The target is a penicillin-binding protein transpeptidase domain-containing protein from Holdemanella biformis.

Target sequence: MQSSLKISSVEQVELLENLYRNNFNFTPANIHAVKNSIHLTASENGEFYGKTGTGRVNGQDINGWFIGFIESQNNTYFFSTNIQSEQRATGSKASDIALSILSDLNIWK

Starting antibody Fv, heavy chain (HC) then light chain (LC), each numbered sequentially: VH: QVQLQESGAELMKPGASVKLSCKTSGYTFTDYNMEWLKQRPGHGLEWVGEINPKNGKTKYNEKFKGRATFTADTSSNMAYMQLSSLTTEDSAIYYCARNMGKFPGALDYWGQGTSVTVSS VL: DIVMTQSPSSLSVSAGEKVTLSCKSSQSSYGGVVIIPPAAWYQQKPGQAPKLLIYGTSTRASGVPDRFTGSGSGTDFTLTISSVQAEDLAVYYCQNHLNNQLTFGAGTKLELK

The two are predicted to dock like this:
Amino acid sequence: MQSSLKISSVEQVELLENLYRNNFNFTPANIHAVKNSIHLTASENGEFYGKTGTGRVNGQDINGWFIGFIESQNNTYFFSTNIQSEQRATGSKASDIALSILSDLNIWK
Amino acid sequence: QVQLQESGAELMKPGASVKLSCKTSGYTFTDYNMEWLKQRPGHGLEWVGEINPKNGKTKYNEKFKGRATFTADTSSNMAYMQLSSLTTEDSAIYYCARNMGKFPGALDYWGQGTSVTVSS
Amino acid sequence: DIVMTQSPSSLSVSAGEKVTLSCKSSQSSYGGVVIIPPAAWYQQKPGQAPKLLIYGTSTRASGVPDRFTGSGSGTDFTLTISSVQAEDLAVYYCQNHLNNQLTFGAGTKLELK
Repeated sequence: MQSSLKISSVEQVELLENLYRNNFNFTPANIHAVKNSIHLTASENGEFYGKTGTGRVNGQDINGWFIGFIESQNNTYFFSTNIQSEQRATGSKASDIALSILSDLNIWK
Repeated sequence: QVQLQESGAELMKPGASVKLSCKTSGYTFTDYNMEWLKQRPGHGLEWVGEINPKNGKTKYNEKFKGRATFTADTSSNMAYMQLSSLTTEDSAIYYCARNMGKFPGALDYWGQGTSVTVSS
Repeated sequence: DIVMTQSPSSLSVSAGEKVTLSCKSSQSSYGGVVIIPPAAWYQQKPGQAPKLLIYGTSTRASGVPDRFTGSGSGTDFTLTISSVQAEDLAVYYCQNHLNNQLTFGAGTKLELK
């Protein structure tokens, strides 16, 4: 199960961070388009961006992930969550875990 | 002009308590958390903790919990740190510094530092 | 606990040289969530309080010359001074904020030859 992962959560965040800072030299319009497509919501903490995914094998949801960033006037926090199980490891569950942790750390509410 | 003015140097004996002050001006005191930092020669900067002056909520570095106490007086725009049960390891320069945002951020304005010397 | 590791501990350079200061945070995982907080950089000249140079990993604070550039990739953060000047002689600290704590690196001392 774990051997199917090719890239760590830290490496995933690094790729997202490089896109955010435009270290790949994409056009500003393309960067804005990607950013808008993963925008989820806003609060007094700022703007929340992210994307979930669910890996399914033999009809079972065995890998859920949620990756994103929170942008405020003064700070940007990047995060990645990956959960793996024999069943019920969904992107939705990964996002619930991430939101709970980000709230406990006072990064998002 | 944002300014943080700290109290003067303190010479203390082990076991005593010291209360340091940080007078602020040039901004709305209750809009920003105040951070307290310790700097010993050879040890760099160490976070002591913070206070939210609007509601009085505090957070402490575990190393100082139980010995450090933060308060804020919004009528005088003063933040205070009291450190009890002093040892020679508490000899340091202590800074107050403003957190630039209500959510975690960088420290954009600093006091000049207060030297505390604890000697037997 | 997050550890911020700065390198080198000291550096001696000639005026006009480009320098890069490194700061690496330990991996932050809380309840299975990897979080990369932004970095800040401070300059501290002898006998003075620290001064904010960079926040949000790459945003210069007001009044900071454009020769100072901050960047980050994952847990690796850098401060670059494109052409060192005499007034840049100082100790430089990196910092982040996570888990209700501010954590500083041990500092890099920059000296001019």

Every structure here is a computer model of the target and binder together, and every outcome is a prediction drawn from such models, not a laboratory measurement.

The first mutant carries LC Y30V/V33S, two mutations in CDR-L1. It underperforms the starting design in silico by a wide margin. In the starting design, Y30 packs against target L105, while V33 sits among target T81, A98 and I101. In the mutant, neither new side chain is placed with confidence. A likely reason is lost nonpolar contact, since valine is smaller than tyrosine and serine is more polar than valine. The two mutations come together, so their shares of the loss are unknown.

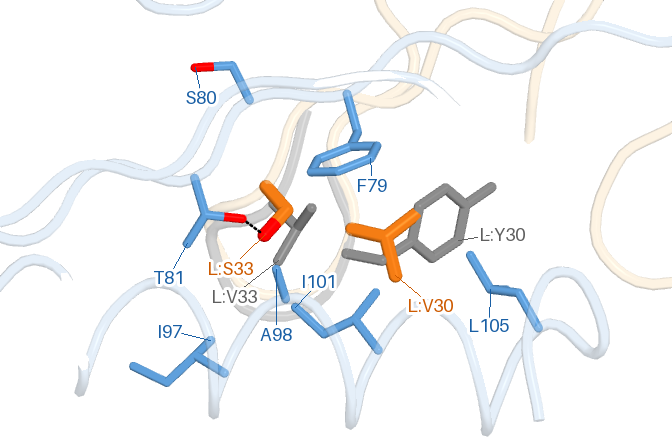
Close-up of LC Y30V/V33S, with the old side chains in gray, the new ones in orange and target residues including T81, A98, I101 and L105 in blue. The close-ups each come from a single predicted structure, whose polar contacts are dashed; the text goes by what most predictions agree on, which may be fewer bonds.

The next mutant, LC Y30F, changes the same CDR-L1 position alone. It outperforms the starting design in silico and becomes the working design. The contact with target L105 is the same before and after, so the contact pattern doesn't explain the gain. One plausible reason is that phenylalanine keeps the aromatic ring but drops a polar hydroxyl next to a greasy leucine.

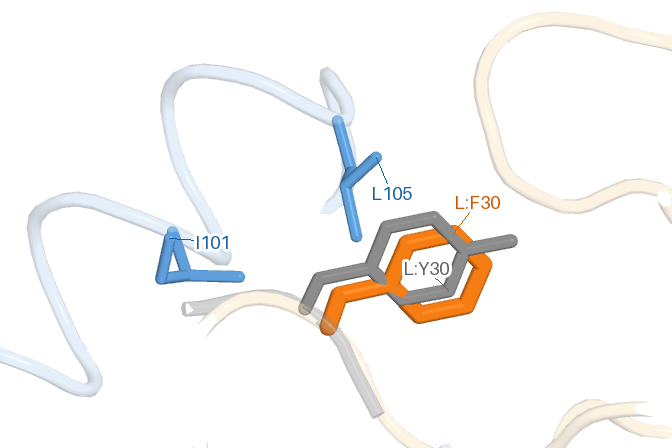
Close-up of LC Y30F beside target I101 and L105.

In CDR-L2, the mutation LC S58H replaces a small side chain with a larger one. Predicted affinity decreases. S58 hydrogen-bonds to target R21, and H58 keeps that bond and also packs against the arginine. Meanwhile the neighboring LC T57 loses its own packing on R21. The larger histidine may be crowding a spot that T57 already fills. The working design keeps S58.

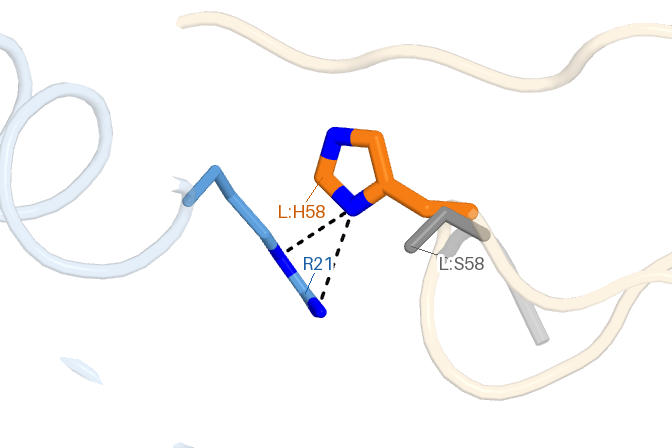
Close-up of LC S58H beside target R21.

LC V33W returns to CDR-L1 and puts a large aromatic where a valine sits. The mutant falls far below the working design in silico. V33 packs against target T81, A98 and I101, but the model cannot settle on a position for W33. Size is the likely problem: tryptophan is much bulkier than valine, and this pocket may have no room for it. V33 stays.

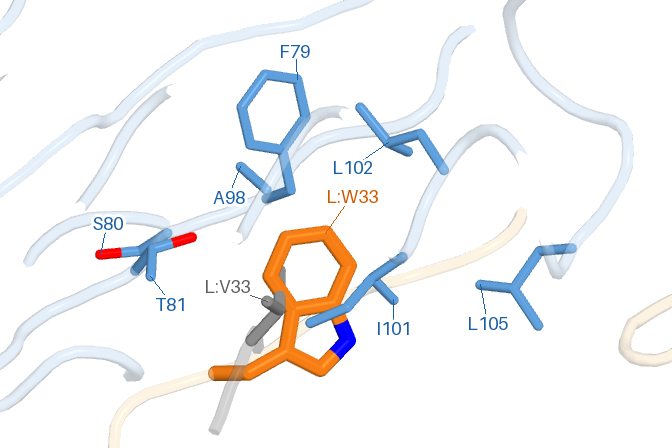
Close-up of LC V33W among target residues including T81, A98 and I101.

LC N100E, in CDR-L3, swaps a neutral side chain for a negatively charged one. The mutant underperforms in silico. On paper the contacts look no poorer: N100 hydrogen-bonds to target N106, and E100 keeps that bond and adds packing on the same residue. Charge may be the cost, because target D104, also negative, lies close by. The working design is unchanged.

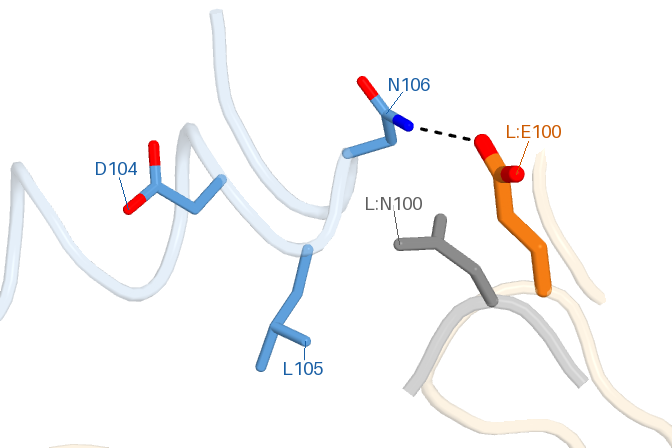
Close-up of LC N100E beside target D104, L105 and N106.

HC A106G is a mutation in CDR-H3 at a residue that has no steady contact with the target. Predicted affinity decreases all the same. G106 makes no steady contact either, so the interface doesn't explain the result. Glycine is more flexible than alanine, and a looser loop is one possibility. A106 is retained.

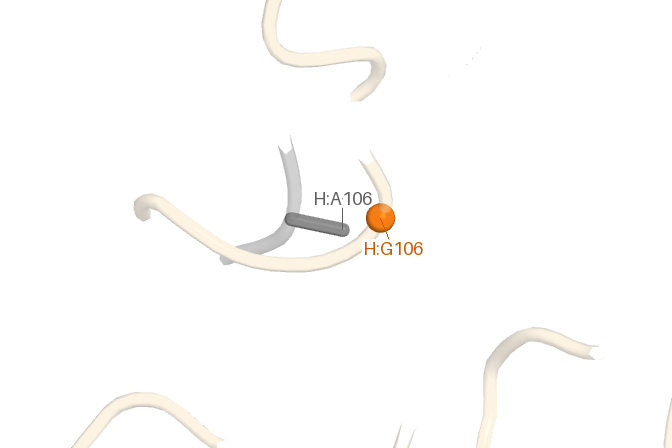
Close-up of HC A106G, where no target residue is close enough to be drawn.

Elsewhere in CDR-H3, HC F103R trades an aromatic for a long, positively charged side chain. This mutant outperforms the working design in silico and replaces it. F103 only packs against target N45. R103 keeps that packing, adds packing on target Y77 and I107, and hydrogen-bonds to N45 and to the backbone of N106 and I107. The surface here offers polar partners, which arginine can probably use and phenylalanine cannot.

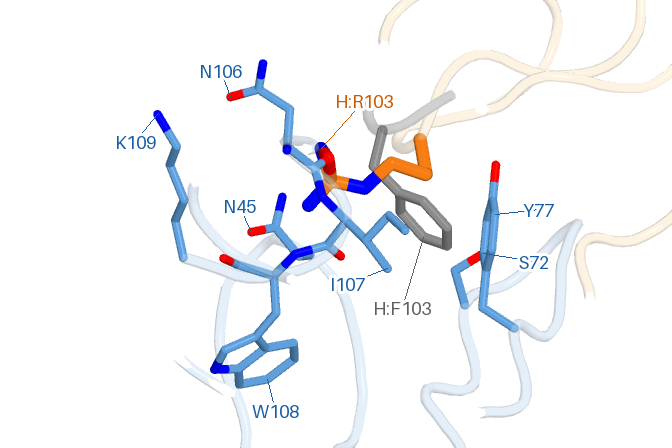
Close-up of HC F103R beside target residues including N45, Y77, N106 and I107.

The next mutant combines LC F30G in CDR-L1 with LC N99L in CDR-L3. It does far worse than the working design in silico. Both original residues pack against target L105, and in the mutant neither replacement has a reliable position. Glycine has no side chain to cover the leucine, which probably hurts, but the pair doesn't show how much N99L contributes. Both mutations are dropped.

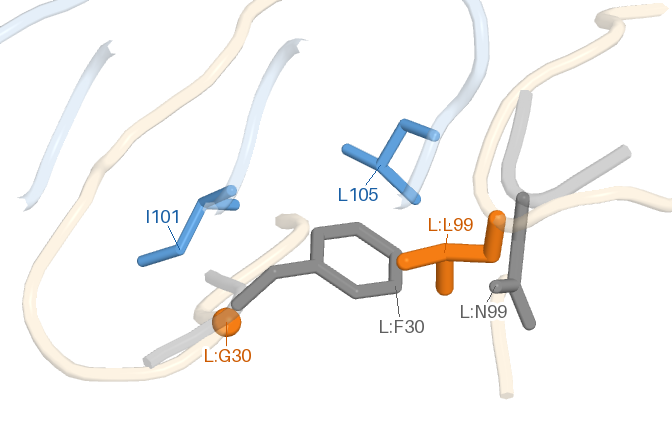
Close-up of LC F30G/N99L beside target I101 and L105.

HC N99H alters a CDR-H3 residue with no steady target contact. Predicted affinity decreases sharply. H99 doesn't touch the target steadily either, and the one recorded change is that nearby HC R103 loses its hydrogen bond to target N45. That seems too little to account for so large a drop, so the cause stays open. A change within the loop itself is possible. N99 remains.

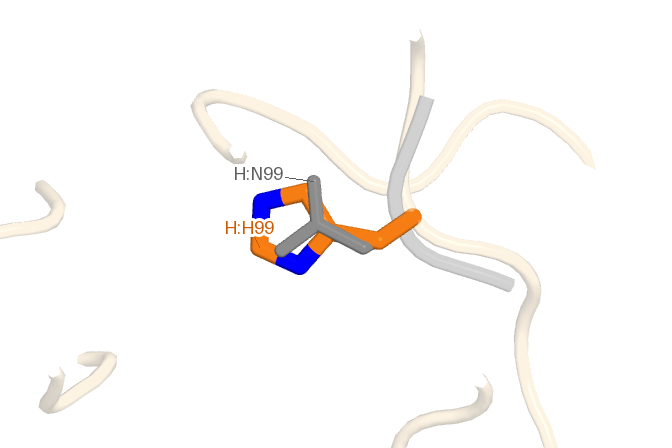
Close-up of HC N99H, where no target residue is close enough to be drawn.

LC I36V, in CDR-L1, shortens a nonpolar side chain by one carbon. The mutant underperforms in silico. I36 packs against target V13, E14 and E17, and its backbone pairs with the backbone of target F78. V36 keeps the backbone pairing and the V13 contact but loses both glutamates. The smaller side chain probably covers less of the target. HC R103 also loses its bond to N45 in this model. I36 stays.

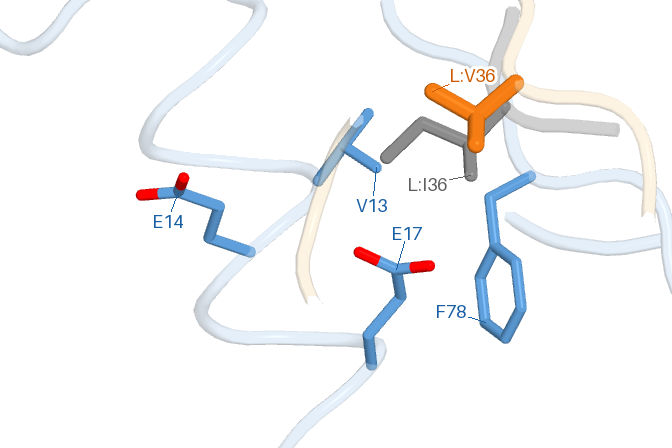
Close-up of LC I36V beside target V13, E14, E17 and F78.

Next, HC Y32H in CDR-H1 is paired with LC P37A in CDR-L1. The double mutant outperforms the working design in silico, and both mutations are carried forward. Position 32 has no steady target contact before or after, and A37 still packs on target Y77 as P37 does. Other contacts shift: HC P104 now packs on target N106, and the backbone of LC G56 bonds to target R21, while HC R103 gives up its bond to N45. The new contacts may help, but the gain can't be assigned to either mutation.

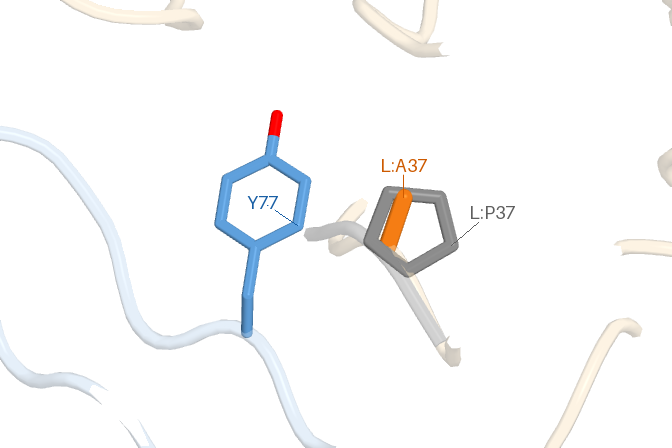
Close-up of LC P37A beside target Y77.

HC P104L is a mutation in CDR-H3, from a rigid proline to a flexible leucine. The mutant performs about the same as the working design in silico. P104 packs on target Y77 and N106. L104 keeps Y77, exchanges N106 for I107, and its backbone bonds to target N75. Against that, HC M100 loses target N74 and LC I36 loses E14 and E17. Gains and losses may roughly cancel. P104 is kept.

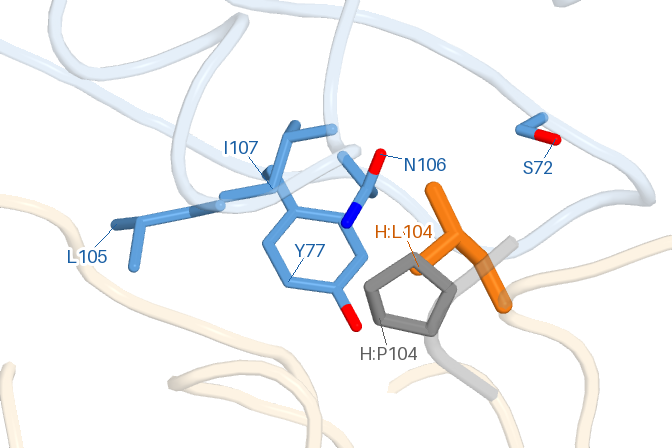
Close-up of HC P104L beside target residues including Y77, N106 and I107.

LC I35S, in CDR-L1, turns a greasy side chain into a small polar one. Predicted affinity decreases by a large amount. I35 packs against target I107, whereas S35 has no dependable position in the model. Serine is probably too small and too polar to replace isoleucine against a nonpolar partner. The working design keeps I35.

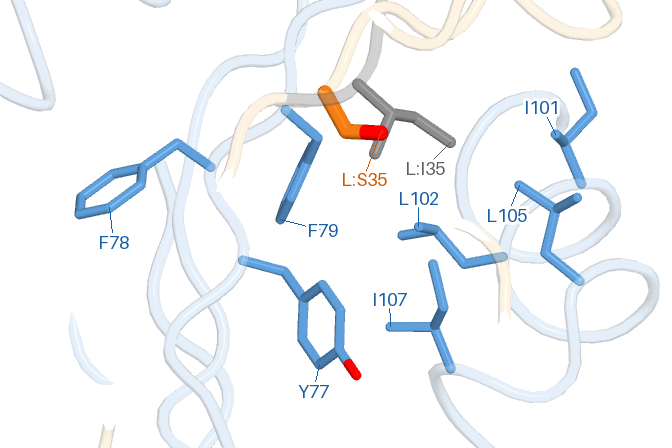
Close-up of LC I35S beside target residues including L102, L105 and I107.

LC P38N, toward the end of the same loop, replaces a proline that packs on target N75 and Y77. The mutant underperforms in silico, although N38 hydrogen-bonds to target R21 and its backbone bonds to N75 and T76. Those bonds come with losses in CDR-H3: M100 leaves target N74, R103 leaves N45 and P104 leaves Y77. The new polar contacts probably don't repay the lost packing. P38 remains.

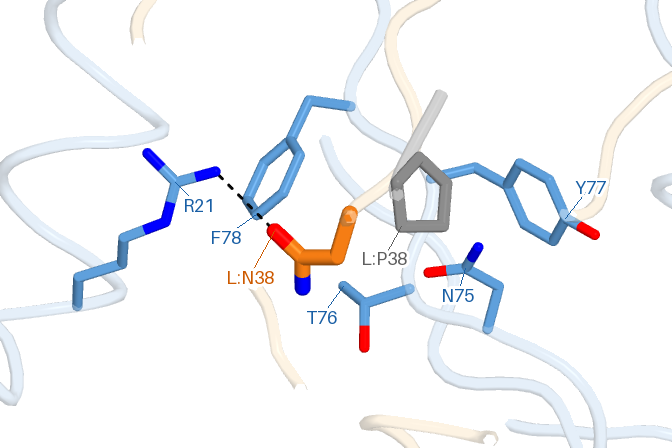
Close-up of LC P38N beside target residues including R21, N75, T76 and Y77.

LC F30L tests a nonpolar but non-aromatic side chain in CDR-L1. Predicted affinity decreases. F30 packs on target L105, and L30 packs on both L105 and I101, so the local contacts don't look worse. Farther away, LC G56 and T57 both lose their hydrogen bonds to target R21. The missing aromatic ring may matter, though the contacts don't prove it. F30 stays.

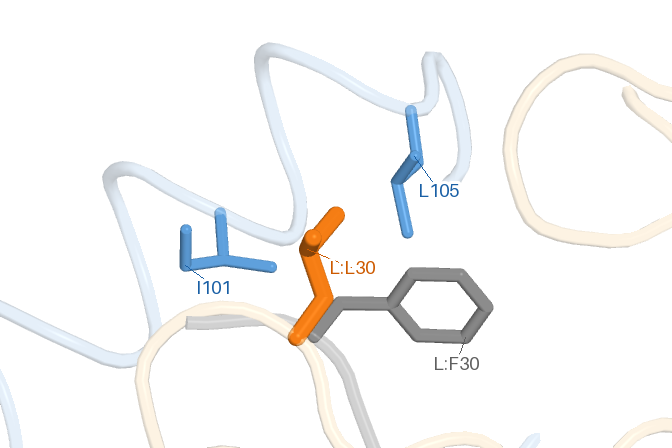
Close-up of LC F30L beside target I101 and L105.

Another mutant joins HC K59E in CDR-H2 with LC V33I in CDR-L1. It underperforms the working design in silico. K59 only grazes target N106, and E59 has no steady contact. V33 packs on target T81, I97, A98 and I101, while I33 loses T81 and I97 and picks up F79 and L102. The bonds from LC G56 and T57 to R21 also disappear. The extra bulk of isoleucine may disturb a close fit, but the pair leaves the blame undivided. Neither mutation is kept.

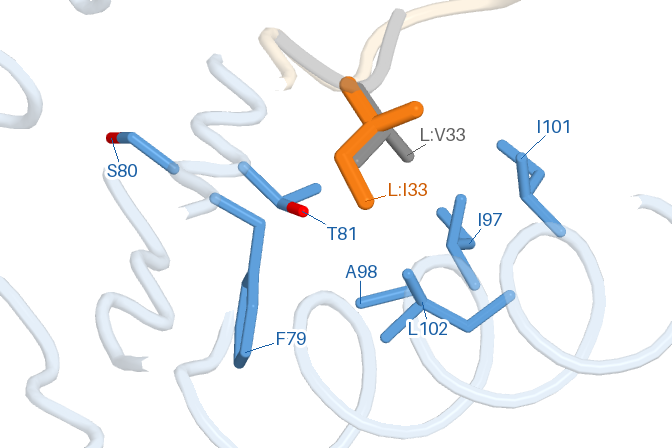
Close-up of LC V33I beside target residues including F79, T81, A98 and I101.

The best design overall is therefore the one with HC Y32H/F103R and LC Y30F/P37A, which far outperforms the starting design in silico.

Final design, HC then LC: VH: QVQLQESGAELMKPGASVKLSCKTSGYTFTDHNMEWLKQRPGHGLEWVGEINPKNGKTKYNEKFKGRATFTADTSSNMAYMQLSSLTTEDSAIYYCARNMGKRPGALDYWGQGTSVTVSS VL: DIVMTQSPSSLSVSAGEKVTLSCKSSQSSFGGVVIIAPAAWYQQKPGQAPKLLIYGTSTRASGVPDRFTGSGSGTDFTLTISSVQAEDLAVYYCQNHLNNQLTFGAGTKLELK

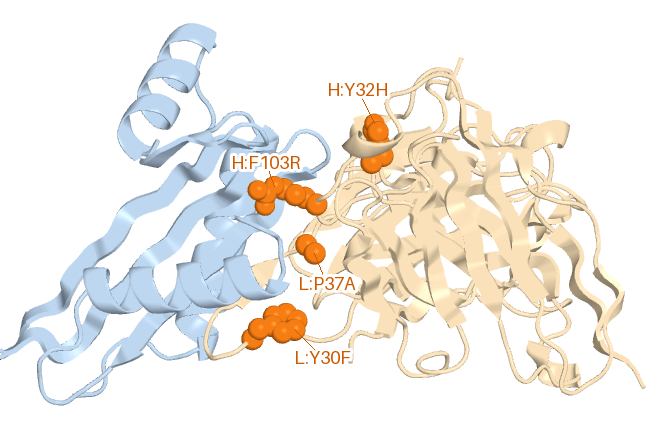
The whole final complex, with the target in pale blue, the binder in pale orange and the side chains that differ from the start as orange spheres.

The predictions favor a binder that leads with CDR-L1. Position 30 wants an aromatic, with phenylalanine ahead of tyrosine and leucine behind; valine and glycine appear only in failing pairs. Position 33 wants valine: tryptophan alone is far worse, while serine and isoleucine fail only in company. Isoleucine suits positions 35 and 36, and proline beats asparagine at 38. Alanine is acceptable at 37, at least alongside HC Y32H.

Around target R21, LC T57 and a small S58 look preferable to a bulky histidine. At LC 100, near target D104, a neutral asparagine is favored over a negative charge. In CDR-H3, arginine at 103 suits the polar surface around target N45 and N106, and position 104 accepts proline or leucine. HC N99 and A106 are best left alone, even though their contacts don't say why.

The main things to avoid are polar or oversized side chains in the greasy part of CDR-L1, and counting hydrogen bonds as proof of improvement: S58H, N100E and P38N all keep or gain them and still lose predicted affinity.